# Minibinder design against a polymerase nucleotidyl transferase domain-containing protein

The target is a polymerase nucleotidyl transferase domain-containing protein from Thermoproteaceae.

Target sequence: MDKWIEIAKAREGEIRARVKQYITERCPSADVVLFGSRARGDYHALSDWDLAIITPAGKYAVVHEEFGQAVYLPLSALNDILTSSMLILDIAHDGVLLCGKGDYWHILLKKVKEYVSEKGLIRTREGWYPAAAEQAL

Starting binder: QSLREEVRRAFRELSRAVENARSEEELRRALRRIRPRLDRLIREARRSGRYELAEDLAAVKRLLASGKFVKEAFAAR

All structures and outcomes here are computed predictions, untested by experiment.

## 1. Arg4Met/Leu14Met/Val60Trp

With Arg4Met/Leu14Met/Val60Trp, the binder's predicted hold on the target loosens. In the starting binder, Arg4 of helix 1 grazes target Met1, Leu14 packs against target Trp4, and Val60 of helix 3 lies against target Trp4 and Ile5. The mutant cannot be placed reliably on the target. A bulky tryptophan may crowd the space that valine fills, although any of the replacements could be responsible. The starting design remains the running best.

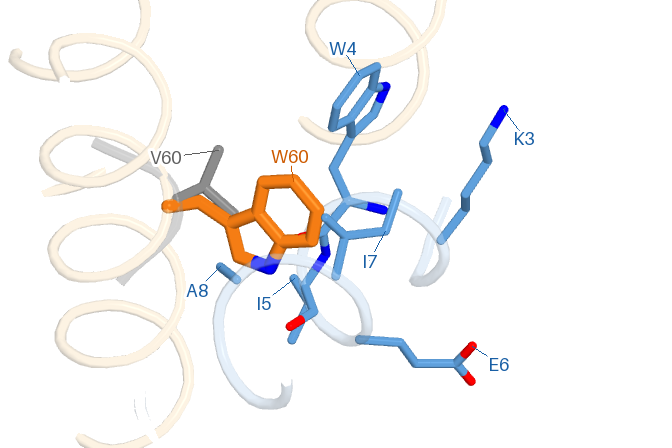
Val60Trp near target Trp4, Ile5 and Ala8, with the old side chain gray, the new one orange and target residues blue. Here and below, any dashes link polar atoms that lie close in one sampled model; the text counts only contacts that most of the models share.

## 2. Arg62Lys/Phe69Trp

With Arg62Lys/Phe69Trp, the design likely ranks above the running best as a binder. In helix 3, Arg62 forms a salt bridge with target Glu12 and rests against target His44, Ala45 and Leu46. The pose shifts in the mutant, and Lys62 keeps the Leu46 contact but pairs with target Asp48. In helix 4, Trp69 meets target Trp4 as phenylalanine does, offering a broader aromatic surface. Either change may supply the gain, and both are carried forward.

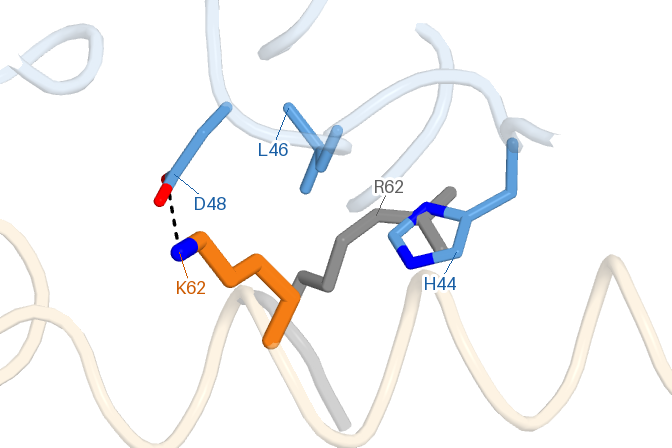
Arg62Lys beside target His44, Leu46 and Asp48.

## 3. Ser15Asn/Ala59Tyr/Arg77Gln

Following Ser15Asn/Ala59Tyr/Arg77Gln, the complex is predicted to be far less stable. Binder Ser15, in helix 1, hydrogen-bonds to target Trp4. Ala59, in helix 3, only brushes target Ala8, His44 and Leu46, while the terminal Arg77 makes no lasting contact. No dependable binding arrangement emerges for the mutant. Asparagine may be unable to reproduce the short serine's hydrogen bond, but its effect is not isolated. All three replacements are discarded.

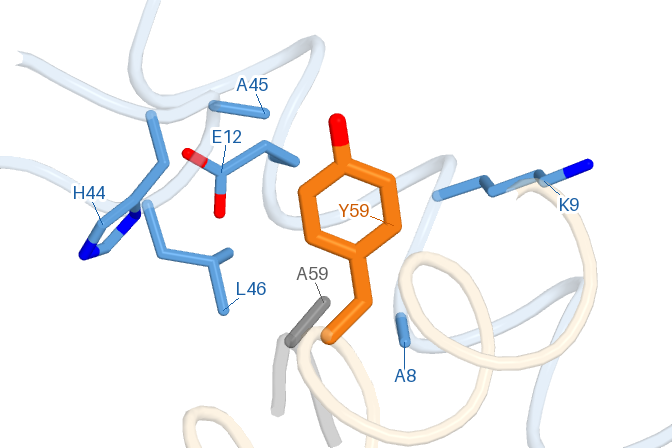
Ala59Tyr among target Ala8, His44 and Leu46.

## 4. Phe11Tyr/Glu72Ile

Against the running best, Phe11Tyr/Glu72Ile likely loses on binding by a wide margin. Binder Phe11, in helix 1, packs against target Asp2, Trp4 and Ile5, and Glu72, in helix 4, forms a salt bridge with target Arg11. The mutant's position on the target is uncertain. Tyrosine brings a hydroxyl into a largely nonpolar contact and isoleucine cannot pair with a charge, so either could be costly. Neither is kept.

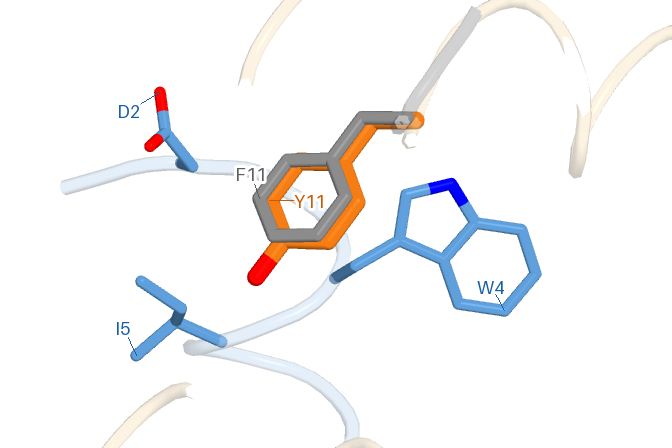
Phe11Tyr next to target Asp2, Trp4 and Ile5.

## 5. Val7Ile/Leu63Gln

For Val7Ile/Leu63Gln, the predicted binding outlook is strongly negative. Binder Val7, in helix 1, has no regular target partner, whereas Leu63, in helix 3, lies against target Ile7, Ala8 and Arg11. The mutant yields no trustworthy complex. Placing a polar amide on this mostly hydrocarbon surface is the more plausible cause, though unproven. The running best stands.

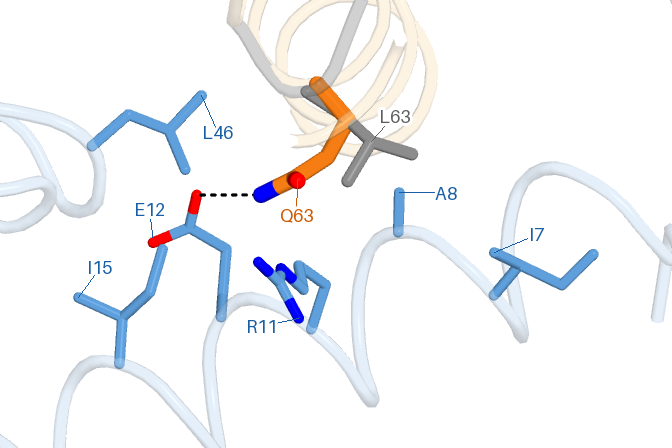
Leu63Gln facing target Ile7, Ala8 and Arg11.

## 6. Arg4Glu/Arg8Glu/Ala59Tyr

The Arg4Glu/Arg8Glu/Ala59Tyr mutant is probably a better binder. Neither helix 1 arginine touches the target consistently in the running best. Glu4 now packs against target Met1, while Glu8 stays free. Where Ala59 scarcely reaches the target, tyrosine covers its Ala8, Lys9, Glu12 and Leu46, apparently filling an empty space. Binder Lys62 also switches its salt bridge from target Asp48 to Glu12.

Credit cannot yet be divided, but tyrosine is evidently acceptable here, which points toward the other replacements in mutant 3. All three changes are carried forward.

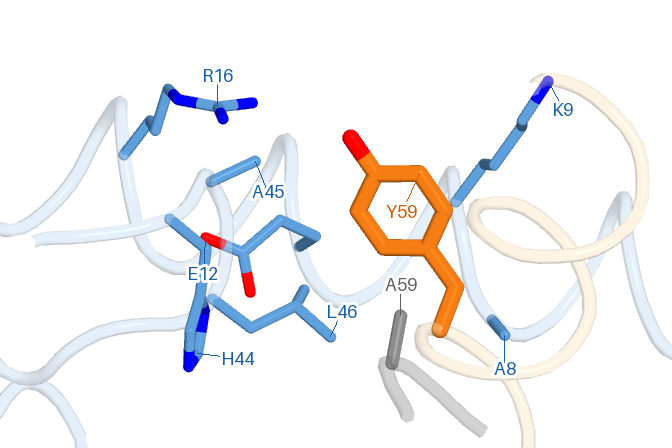
Ala59Tyr with target Ala8, Lys9, Glu12 and Leu46.

## 7. Arg9Ser

With Arg9Ser, the binder's modelled hold on the target tightens. Neither arginine nor serine at this helix 1 position makes a steady target contact, so the contacts do not explain the gain. Removing a positive charge might act indirectly. Ser9 joins the running best.

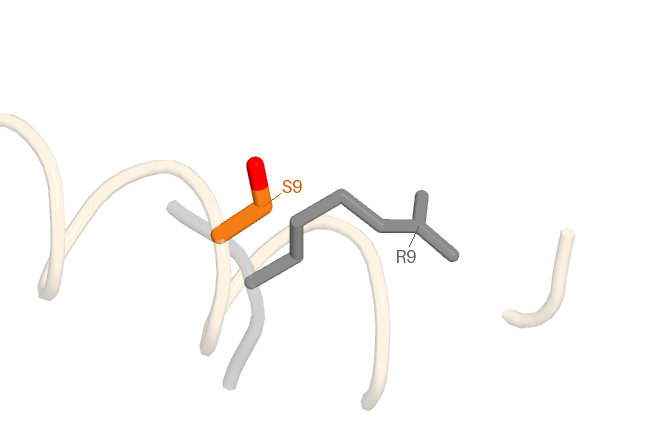
Arg9Ser, with no target residue near enough to be drawn.

## 8. Lys68Trp

With Lys68Trp, the design likely ranks far below the running best as a binder. Binder Lys68, in helix 4, packs against target Glu66 but also lies near the like charges of target Arg11 and Arg18. Tryptophan removes that apparent repulsion, yet the mutant finds no well-defined placement. A slender, flexible side chain may suit this charged patch better than a rigid ring. Lysine stays.

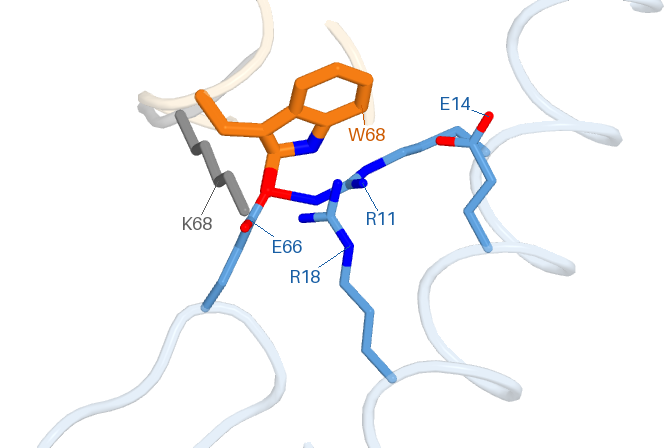
Lys68Trp near target Arg11, Arg18 and Glu66.

## 9. Arg22Pro

Following Arg22Pro, the complex is predicted to be more stable. Position 22 lies in a binder loop and has no persistent target contact with either residue. The only contact change, binder Leu63 leaving target Trp4, does not account for the improvement. Proline restricts backbone motion and may steady the loop. It is carried forward.

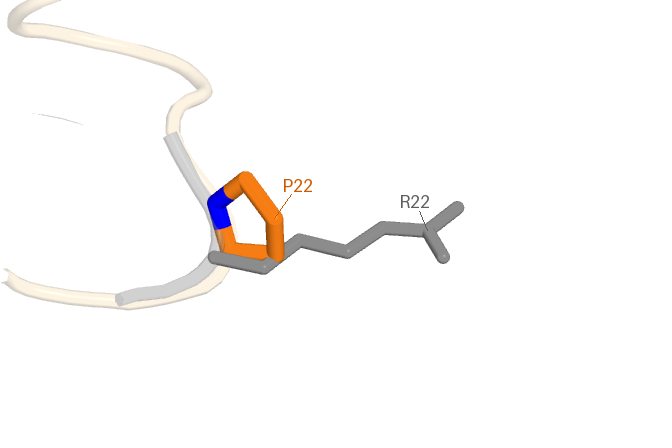
Arg22Pro, with no target residue within drawing range.

## 10. Ser66His/Glu72Gln

Against the running best, Ser66His/Glu72Gln likely loses heavily on binding. Ser66, in a binder loop, packs against and hydrogen-bonds to target Glu66, which histidine merely skims. Binder Gln72 still reaches target Arg11, but a neutral hydrogen bond replaces the salt bridge. Two polar contacts thus appear to weaken at once, and their costs cannot be separated. Both replacements are dropped.

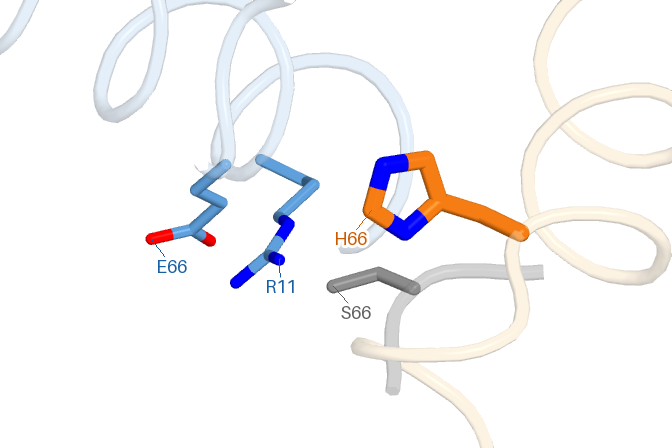
Ser66His beside target Glu66 and Arg11.

## 11. Lys62Asn

For Lys62Asn, the computed binding outlook is sharply negative. Binder Lys62 packs against target Glu12 and Leu46, forms a salt bridge with the former and hydrogen-bonds to the backbone of the latter. Asparagine retains only the Leu46 packing, and binder Trp69 loses its contact with target Arg11. This single replacement suggests that the site needs both reach and positive charge. Lysine is retained.

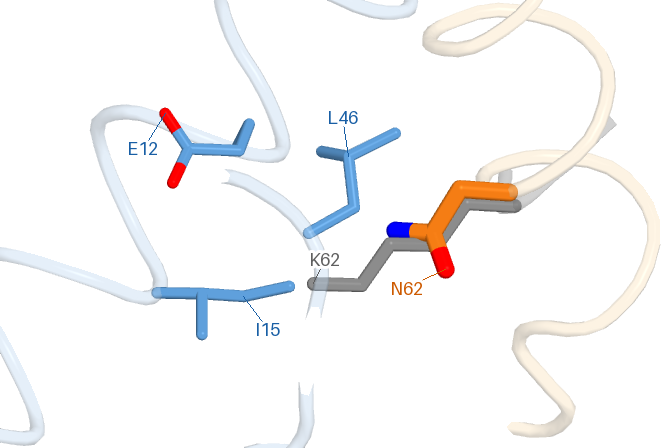
Lys62Asn near target Glu12, Ile15 and Leu46.

## 12. Glu13Arg/Tyr59Leu/Lys62Arg

The Glu13Arg/Tyr59Leu/Lys62Arg mutant is probably a much worse binder. Position 13, in binder helix 1, makes no steady contact before or after. Arg62 preserves the salt bridge to target Glu12 and the backbone hydrogen bond to Leu46. Leu59 keeps target Lys9, Glu12 and Leu46 but misses Ala8. Leucine may fill the space less completely than tyrosine, although the contact changes are modest for so large a decline. None of the replacements is kept.

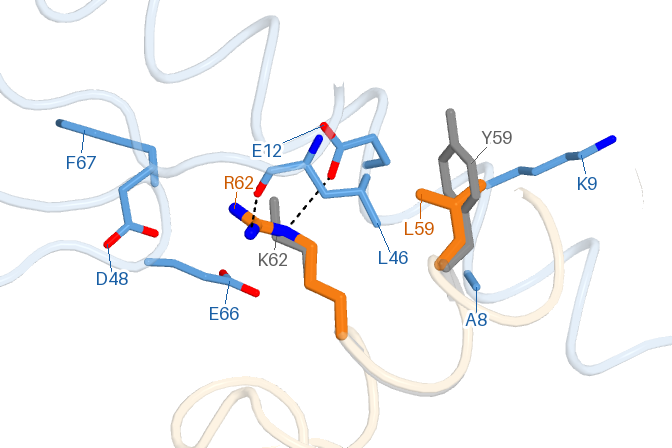
Tyr59Leu and Lys62Arg with target Ala8, Lys9, Glu12 and Leu46.

## 13. Tyr59Ala

With Tyr59Ala, the binder's predicted hold loosens greatly. Alanine touches only target Leu46, giving up Ala8, Lys9 and Glu12. Binder Lys62 returns from target Glu12 to Asp48, and binder Ser66 loses its hydrogen bond to target Glu66, which pairs with binder Lys68 instead. This reversal isolates the value of Tyr59, whose ring seems both to cover the target and to keep neighboring contacts aligned. Tyrosine stays.

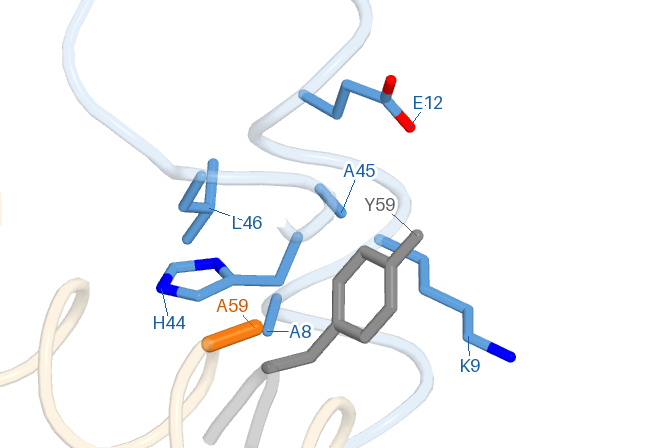
Tyr59Ala among target Ala8, Lys9, Glu12 and Leu46.

## 14. Leu14Ile/Ser15Asn/Glu72Lys

With Leu14Ile/Ser15Asn/Glu72Lys, the design likely ranks far below the running best as a binder. Binder Leu14 and Ser15 both engage target Trp4, and Glu72 pairs with target Arg11. The mutant cannot be positioned with confidence. Lysine would set a positive charge against that arginine, while the other changes may disturb the fit around Trp4. The cause remains unresolved, and the running best is unchanged.

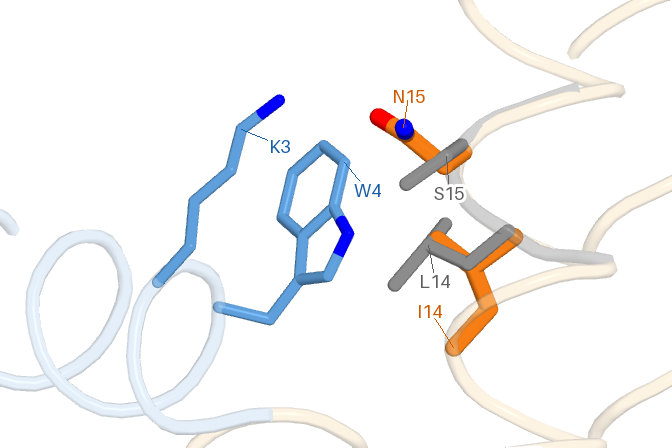
Ser15Asn and Leu14Ile beside target Lys3 and Trp4.

## 15. Lys62Leu/Lys68Arg

Following Lys62Leu/Lys68Arg, the complex is expected to be much less stable, and its geometry is left undetermined. Leucine can form neither the salt bridge to target Glu12 nor the hydrogen bond to the Leu46 backbone, echoing mutant 11. Binder Arg68 would put a bulkier positive group near target Arg11 and Arg18, though its own effect is unknown. Both lysines remain.

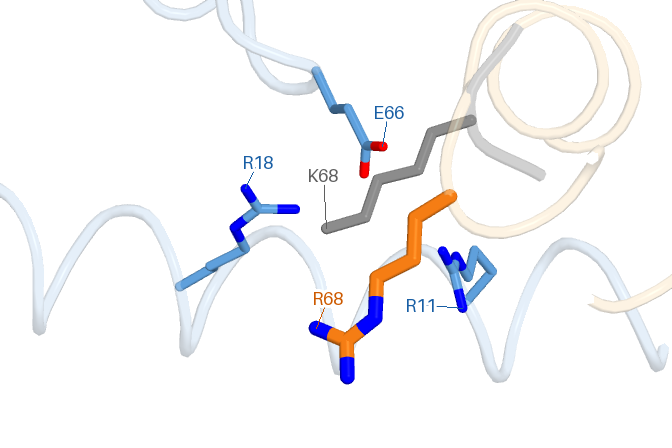
Lys68Arg near target Arg11, Arg18 and Glu66.

## 16. Val18Phe

Against the running best, Val18Phe likely loses on binding. Both side chains at this position in binder helix 1 pack against target Trp4. In the mutant, binder Leu63 gains target Trp4 and Ile7, and Trp69 gains Ile7, but Tyr59 loses target Ala8. The larger ring may nudge the interface away from its preferred fit despite the added contacts. Valine is kept.

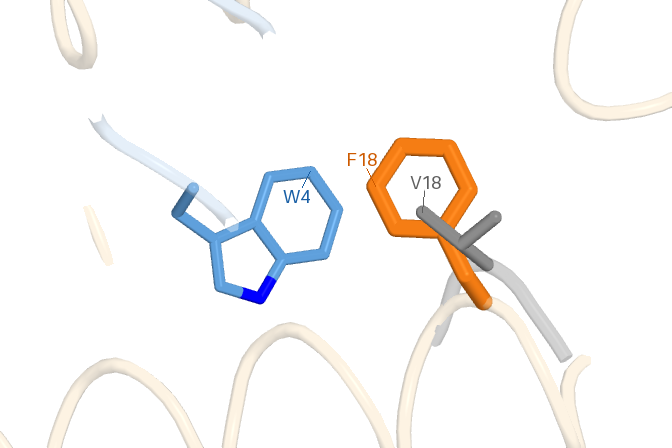
Val18Phe against target Trp4.

## What the target wants from a binder

The best design overall is mutant 9, carrying Arg4Glu/Arg8Glu/Arg9Ser/Arg22Pro/Ala59Tyr/Arg62Lys/Phe69Trp. It is predicted to bind far better than the starting design, with a confidently modelled interface.

Final binder: QSLEEEVESAFRELSRAVENAPSEEELRRALRRIRPRLDRLIREARRSGRYELAEDLAYVKKLLASGKWVKEAFAAR

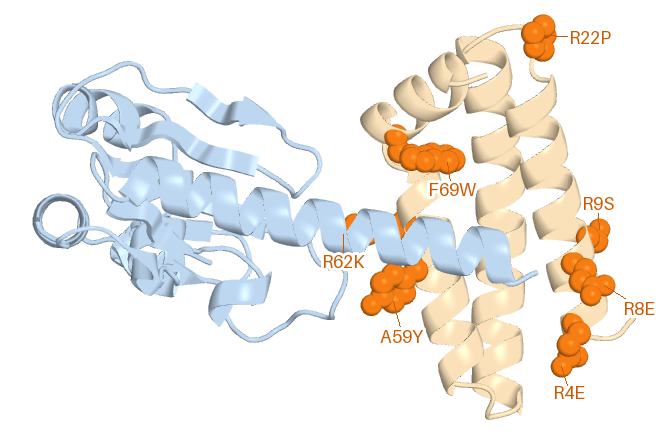
The final complex, with the target pale blue, the binder pale orange and side chains that differ from the start as orange spheres.

The predictions favor a close-fitting, largely nonpolar enclosure for target Trp4, built from binder Phe11, Leu14, Val18, Val60 and Trp69, with a hydrogen bond from Ser15. Nearby, they favor nonpolar Leu63 against target Ala8 and Arg11, and a large aromatic residue at 59 spanning target Ala8 to Leu46.

Around this core, they favor a long, positive side chain at binder position 62 for target Glu12 and the Leu46 backbone, an acid at 72 for target Arg11, and Ser66 and Lys68 beside target Glu66. Binder Asp56 pairs with target Lys9 but is never varied. Away from the interface, Ser9 and Pro22 help for reasons the contacts do not reveal.

Single replacements argue against shrinking position 59, making 62 short and neutral, or placing bulky rings at 18 and 68. The predictions also discourage losing the acid at 72, asparagine at 15 and glutamine at 63, but less firmly, because these changes appear only in combination with others.